# Reading a minibinder's interface with a copper(I)-binding protein

The binder covered a patch of strands and loops on a copper(I)-binding protein from Rhodobacterales. This surface offered methionines and histidines to pack against, with arginines on its flanks. Structures and binding outcomes alike were computed, and none was measured.

Target sequence: MFKTFAKAIQSLSVALLMGLPMASSAQQLSENASIVVESPWARASLGMSRPGGAYLTVRNEGSDQISLIGLRAEISGMASIHETRTNSDGVSSMAPADDIVIPPGGMFALEPGGYHAMLMQLQSPLVEGETFPLTLLFSDGTELEITVPVLGIGARGPEG

Starting binder, 84 residues: RRRRRRRRSGARRRRVIRLFERIVDVGRRILRRIVDDDDIINDQLGFLLYEKLSNDDDDDDDAIADLIVDVVELIIAFLEARAR

Folding the sequences together gives this model.
């Protein structure tokens, strides 16, 4: 009558094997987005021959420092982060930004008069009322795609 | 004694850049009568200026003319947006 005991052992072995994948799945889920992008928007462009500008806030809800290191968008042949700089004569100009370091629990805003997602070599115009995908590139290899609404040429923020 | 006028692309380039900045400054003064937000004005003009500064092999006269056209078209775009 040990065959009944052997069947019980076989059933226990099957249950043990099924338990292992559950731990792997939980680890994968715990690696999900600690980076939150808030209030994305872009200003309508002057056709395709002039750069466009987009704005957003990045929040690091994770426990590790992360840096925003680049941008990608299919609508733009060259997307990068720039900072408005004003010289001692009051002349404003744009300069390429260094990587943006965002500490744990911190945030960083791209906003008019400060830092910009500059979209050069537009492949189509940024038209008010339309949207486009923008991908943010982070130092840990994370790529985060967002949908950016295009607002009017005079817009100050995501109010519409 | 002999004064050597240094023939450097840097000196010519700086003169061209100052002209770009003057064009942008004129555009800014005009736009301030249309748009009541300096950040919008400065960002838009800064984008146009950056494109000229980050380039390129274009002839200086062509680049100057292009910037003037770009600034004028920016002014027109804001006037049209106001009218709507």
């Amino acid at each position: 009558m040990f065959k009944t005991f052997a069947k019980a052992i076989q059933s226990l072995s099957v249950a043990l094997l099924m338990g292992l994948p559950m731990a792997s799945s939980a680890q994968q889920l715990s690696e999900n987005a600690s980076i939150v992008v808030e209030s994305p928007w872009a200003r309508a462009s002057l056709g395709m021959s002039r750069p466009g500008g987009a704005y957003l806030t990045v929040r690091n809800e994770g426990s590790d420092q992360i840096s925003l290191i680049g941008l990608r968008a299919e609508i733009s042949g060259m997307a990068s982060i720039h900072e408005t700089r004003t010289n001692s004569d009051g002349v404003s100009s744009m300069a390429p930004a260094d990587d943006i370091v965002i500490p744990p629990g911190g945030m960083f805003a791209l906003e008019p008069g400060g830092y910009h997602a500059m979209l050069m070599q537009l492949q189509s115009p940024l038209v008010e009322g339309e949207t486009f995908p923008l991908t943010l590139l982070f130092s840990d290899g994370t790529e985060l795609e967002i949908t950016v609404p295009v607002l009017g040429i005079g817009a100050r923020g995501p109010e519409g | 004694r002999r004064r050597r006028r240094r023939r450097r692309s840097g000196a010519r380039r700086r003169r061209v850049i100052r002209l770009f900045e003057r064009i942008v400054d004129v555009g800014r003064r005009i736009l301030r009568r249309i748009v009541d937000d300096d950040d919008i004005i400065n960002d838009q003009l800064g984008f146009l200026l950056y494109e000229k500064l980050s380039n390129d092999d274009d002839d200086d006269d062509d680049a100057i003319a292009d910037l003037i056209v770009d600034v004028v078209e920016l002014i027109i775009a804001f006037l049209e947006a106001r009218a709507r």

The binder's second helix made most of the initial contacts, helped by the preceding loop and the third helix. Each design was built from and compared with the parent, the best binder up to that point.

## Design 1

Changing leucine 48 to histidine was predicted to be damaging. Both side chains lay against the target's Arg50 from the second helix, so the contacts left the result unexplained. Leucine may have better suited the hydrocarbon stem of that arginine.

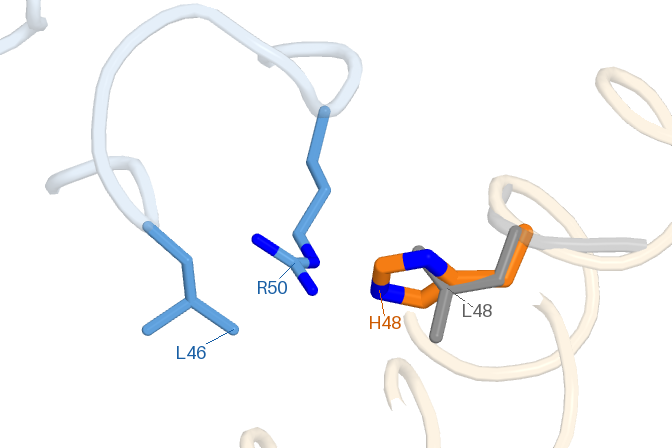
Leucine 48 to histidine near the target's Leu46 and Arg50, with the old side chain gray, the new one orange and target residues blue. In every panel, a dashed line is a polar contact in that particular model; the description keeps to bonds found in a majority of the models.

## Design 2

Together, aspartate 43 to asparagine and phenylalanine 47 to leucine were predicted to be severely damaging. In the parent, Asp43 hydrogen-bonded to the target's Thr84, His116 and Gly113 backbone, while Phe47 covered target residues Pro51, Gly52, Gly53, Met94, His116 and Met118. The new binder could not be placed reliably, and the effects of lost charge and reduced bulk could not be separated.

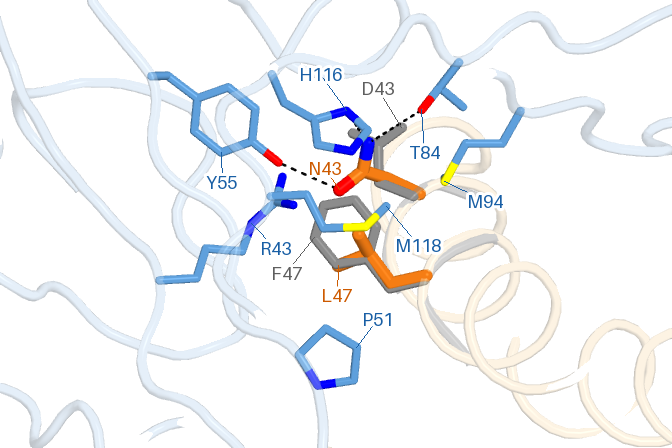
Aspartate 43 to asparagine and phenylalanine 47 to leucine, with target residues including Thr84, Met94 and His116.

## Design 3

Asparagine 42 to tyrosine, paired with phenylalanine 47 to tryptophan, was also predicted to be highly damaging. The binder's Asn42 had rested on the target's Ser92. Both replacements added bulk to the second helix and might have crowded the interface, but no dependable binding arrangement emerged to show this.

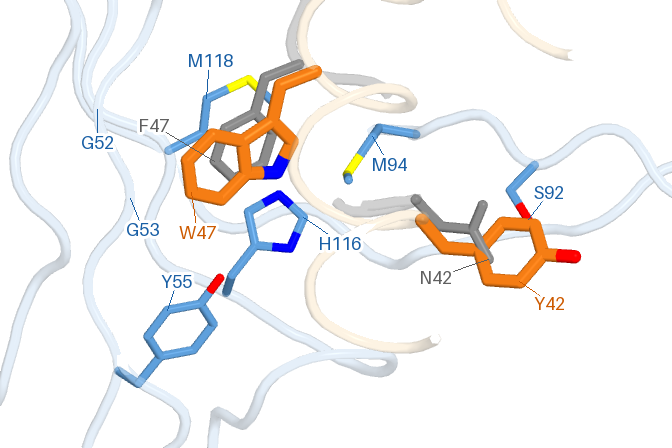
Asparagine 42 to tyrosine and phenylalanine 47 to tryptophan, with target residues including Gly53, Ser92 and Met94.

## Design 4

The substitution of tyrosine 50 to leucine was predicted to be damaging. Tyrosine had hydrogen-bonded to the target's His82 and nestled against it, Met94, Met118 and Met120. Leucine kept most of that packing but lost Met120 and the hydrogen bond, suggesting that both reach and a hydroxyl mattered. The binder's Asp43 also lost its bond to target His116.

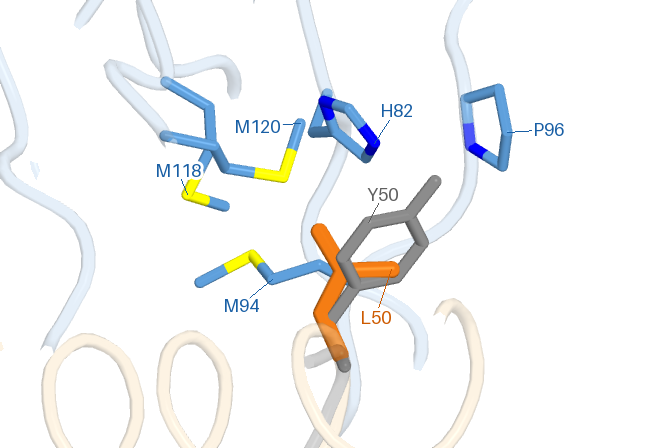
Tyrosine 50 to leucine beside the target's His82, Met94, Met118 and Met120.

## Design 5

Aspartate 37 to glutamate with isoleucine 40 to glutamine was predicted to be a damaging combination. Glu37, in the binder's loop, preserved the salt bridge to target Arg156. Gln40 kept isoleucine's contacts with target Arg43 and Gly154, adding hydrogen bonds to the Gly154 and Ala155 backbone. Meanwhile, the binder's Asp43 traded target His116 for a bond to Tyr55. New hydrogen bonds need not help, since polar groups must shed water to form them.

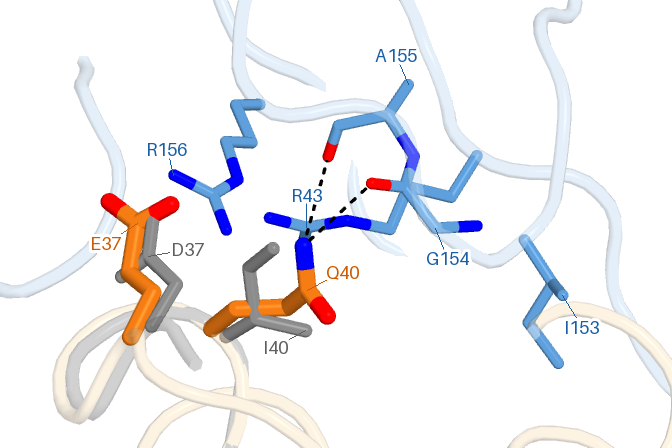
Aspartate 37 to glutamate and isoleucine 40 to glutamine near the target's Arg43, Gly154, Ala155 and Arg156.

## Design 6

Changing glutamine 44 to histidine was predicted to be strongly advantageous, and this design became the parent. Glutamine had only grazed the target's Arg43. Histidine packed against Arg43 and Ile153 and hydrogen-bonded to the Ile153 backbone, plausibly because its ring combined a flat face with polar nitrogens.

Nearby, the binder's Asp43 gained a salt bridge to target Arg43 while losing its hydrogen bond to His116, and the binder's Ile40 reached target Arg156.

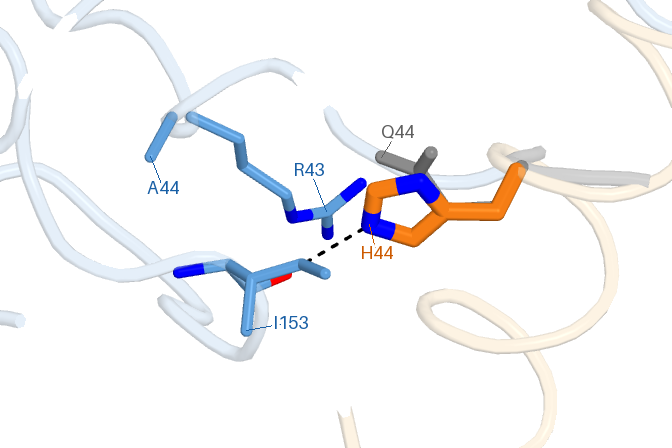
Glutamine 44 to histidine beside the target's Arg43, Ala44 and Ile153.

## Design 7

Aspartate 43 to threonine was predicted to be damaging. The parent's aspartate had paired with target Arg43, hydrogen-bonded to Tyr55 and the Gly113 backbone, and touched Pro112 and His116. Threonine retained only the His116 contact, probably because a neutral, branched side chain could not sustain this network. A new salt bridge between binder Arg84 and target Glu128 evidently did not compensate.

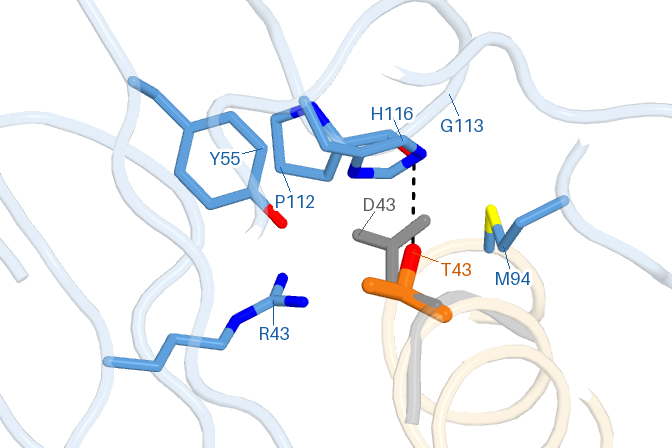
Aspartate 43 to threonine among target residues including Arg43, Tyr55, Gly113 and His116.

## Design 8

Phenylalanine 78 to methionine was predicted to be tolerated, with little change, and the parent was retained. Either side chain reached from the third helix to the target's Ile153 and Gly154. A sizeable nonpolar group apparently sufficed, with or without a ring.

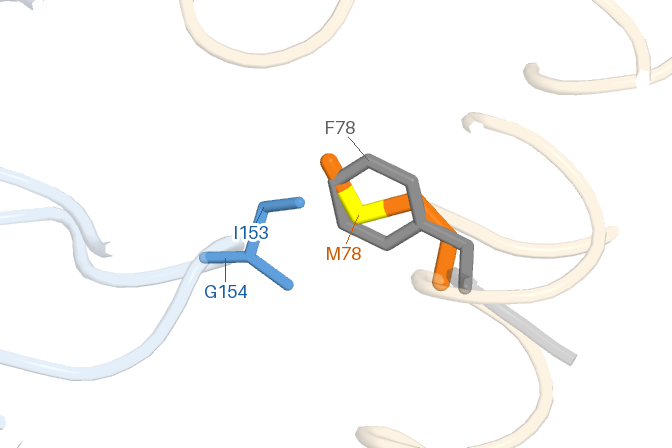
Phenylalanine 78 to methionine against the target's Ile153 and Gly154.

## Design 9

The prediction for alanine 77 to glutamate was that it would be damaging. Alanine, on the third helix, had scarcely reached the target's Leu46 and Ile153, whereas glutamate pressed against both. The added contact put a charge beside nonpolar groups, probably at a cost in hydration.

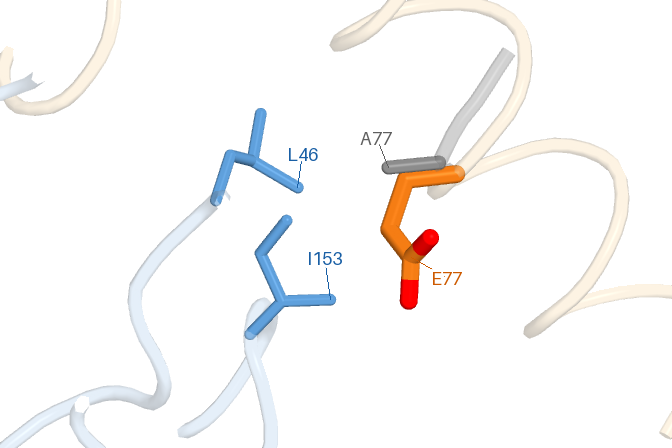
Alanine 77 to glutamate beside the target's Leu46 and Ile153.

## Design 10

Combining isoleucine 40 to glutamate with histidine 44 to valine was predicted to be very damaging. Glu40 formed a salt bridge with target Arg43 but left Arg156. Val44 still touched Arg43 but lost the packing and backbone bond at target Ile153. The binder's Asp43 lost its own bridge to Arg43, perhaps through competition with Glu40. New hydrogen bonds to the target's Ser92 and Thr84 did not offset these losses, which could not be assigned to either substitution alone.

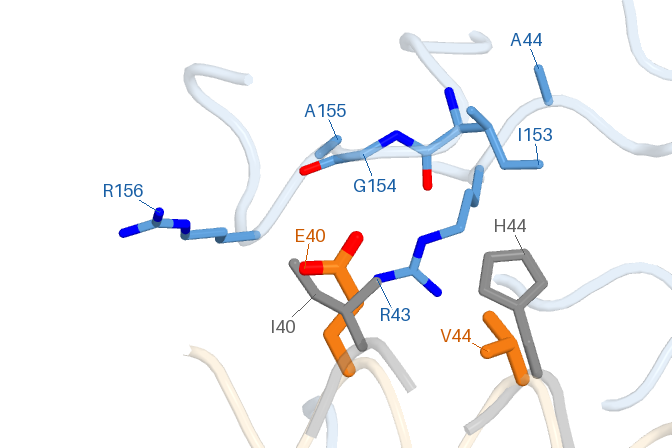
Isoleucine 40 to glutamate and histidine 44 to valine near the target's Arg43, Ile153 and Arg156.

## Design 11

Asparagine 42 to isoleucine was predicted to be damaging. Asparagine had sat against the target's Ser92, while isoleucine only brushed Thr84, Thr86, Ser92 and Met94. This hydroxyl-rich edge seemed to suit a small polar side chain.

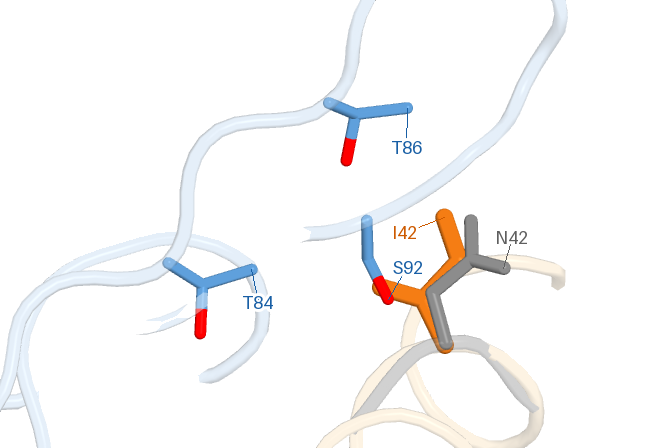
Asparagine 42 to isoleucine near the target's Thr84, Thr86 and Ser92.

## Design 12

Changing leucine 49 to asparagine was likewise predicted to be damaging. Leucine had made only glancing contact with target Ser92, and asparagine made no lasting contact. So small a difference explained little, although asparagine's poorer fit to helices might have contributed.

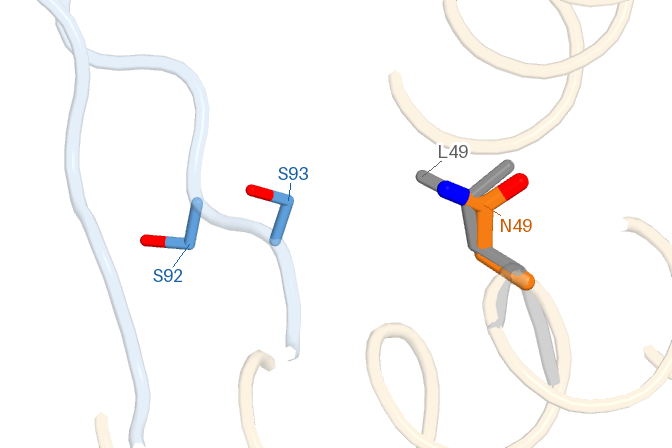
Leucine 49 to asparagine near the target's Ser92 and Ser93.

## Design 13

Histidine 44 to phenylalanine and phenylalanine 78 to serine were jointly predicted to be severely damaging. Phe44 kept the packing against target Arg43 and Ile153 but could not form the backbone hydrogen bond. Ser78 fell away from target Ile153 and Gly154, and the binder's Asp36 lost its salt bridge to target Arg156. Either substitution could have been responsible.

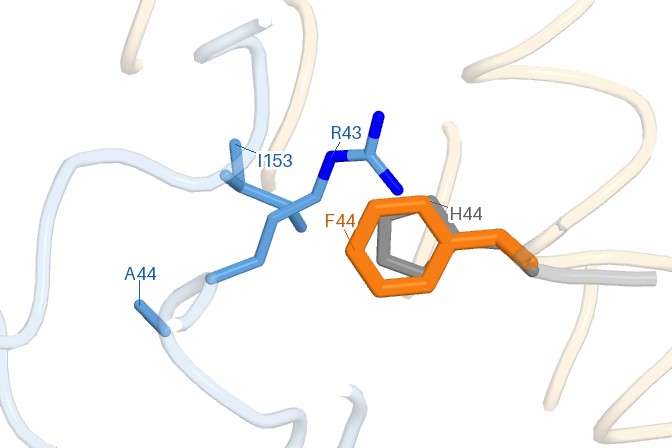
Histidine 44 to phenylalanine beside the target's Arg43, Ala44 and Ile153.

## Design 14

Arginine 28 to leucine, made alongside aspartate 43 to glutamine, was predicted to be heavily damaging. The first removed faint contacts between the first helix and the target's Val91 and Ser92. Gln43 hydrogen-bonded to target Arg43 and touched Pro112, but lacked the salt bridge and the bonds to Tyr55 and Gly113. The binder's Asp39 and Asn42 also lost their packing. This fitted a need for aspartate at position 43, without excluding a role for Arg28.

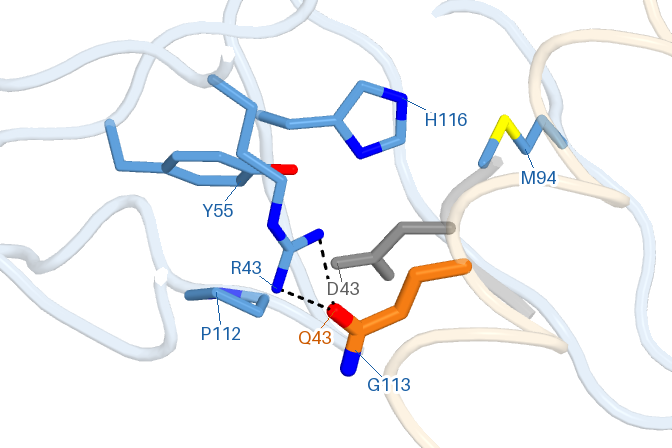
Aspartate 43 to glutamine among target residues including Arg43, Tyr55, Pro112 and Gly113.

## Design 15

The pairing of phenylalanine 47 to methionine and glutamate 51 to glutamine was predicted to be advantageous, and both passed into the new parent. Met47 kept all of phenylalanine's target contacts except Gly52, perhaps helped by its flexibility. Gln51 still lay on target Pro51, and added contact with Met120 and a hydrogen bond to the Ser49 backbone. An amide can donate such a bond, unlike a charged carboxylate, but neither substitution was tested alone.

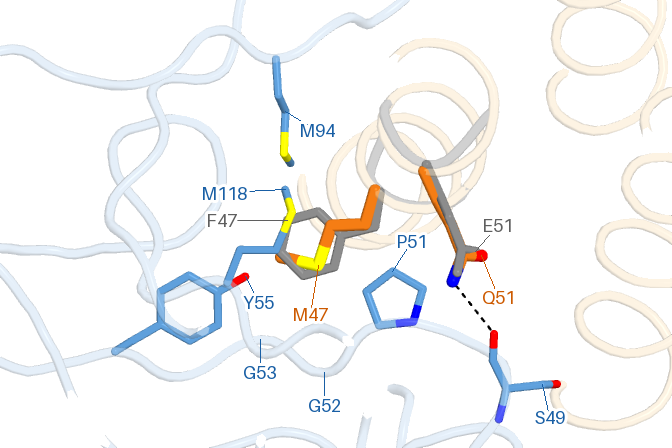
Phenylalanine 47 to methionine and glutamate 51 to glutamine, with target residues including Ser49, Pro51, Met94 and Met118.

## Design 16

Glycine 46 to asparagine was predicted to be tolerated, without clear gain, so the parent stayed. Glycine had only skimmed the target's Ser92 and Met94. Asparagine hydrogen-bonded to Ser92 and packed against Ser93 and Met94, but the binder's Asn42 lost Ser92 and its Tyr50 lost Met94. The gains and losses apparently cancelled.

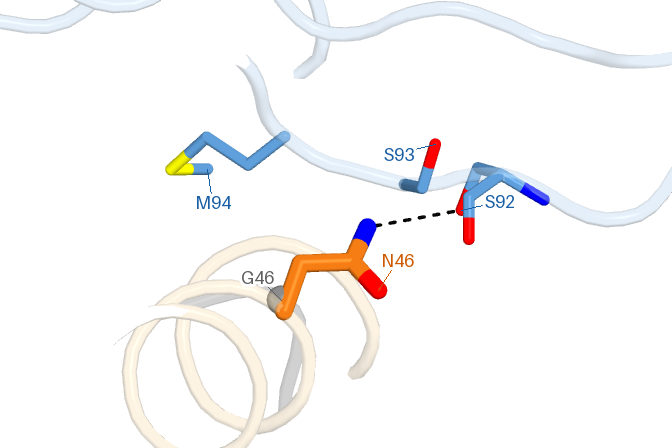
Glycine 46 to asparagine beside the target's Ser92, Ser93 and Met94.

## What the predictions favored

Design 15 was the best overall, carrying glutamine 44 to histidine, phenylalanine 47 to methionine and glutamate 51 to glutamine. It was predicted to bind far better than the starting binder, with a confidently modelled interface.

Final sequence: RRRRRRRRSGARRRRVIRLFERIVDVGRRILRRIVDDDDIINDHLGMLLYQKLSNDDDDDDDAIADLIVDVVELIIAFLEARAR

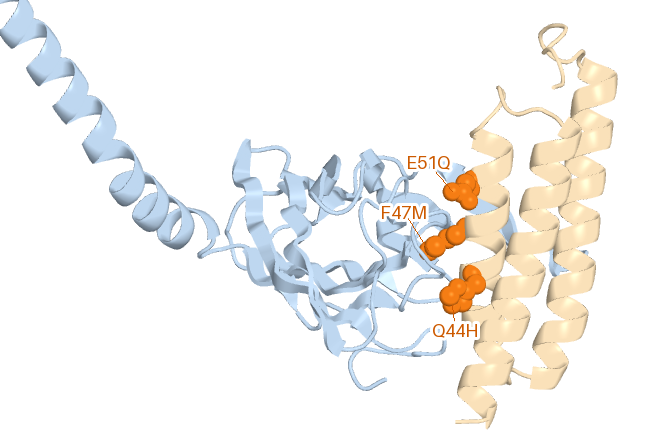
The final complex, with the target pale blue, the binder pale orange and side chains that differ from the start as orange spheres.

The predictions placed the second helix at the heart of the interface. They favored aspartate at binder position 43, facing the target's Arg43, Tyr55 and Gly113, and histidine at 44, bonded to the target's Ile153 backbone. The methionine-rich patch suited methionine at binder position 47, combined with glutamine at 51, and tyrosine at 50 to reach target His82.

Around this core, the predictions favored the binder's small polar Asn42, its nonpolar Ile40, Leu48 and Leu49, and phenylalanine or methionine at 78. Its acidic Asp37 and Asp70 paired with the target's Arg156 and Arg50, respectively. The changes to avoid were removing the charge at binder position 43, shortening Tyr50, placing an acid at 77, and adding contacts that displaced existing ones.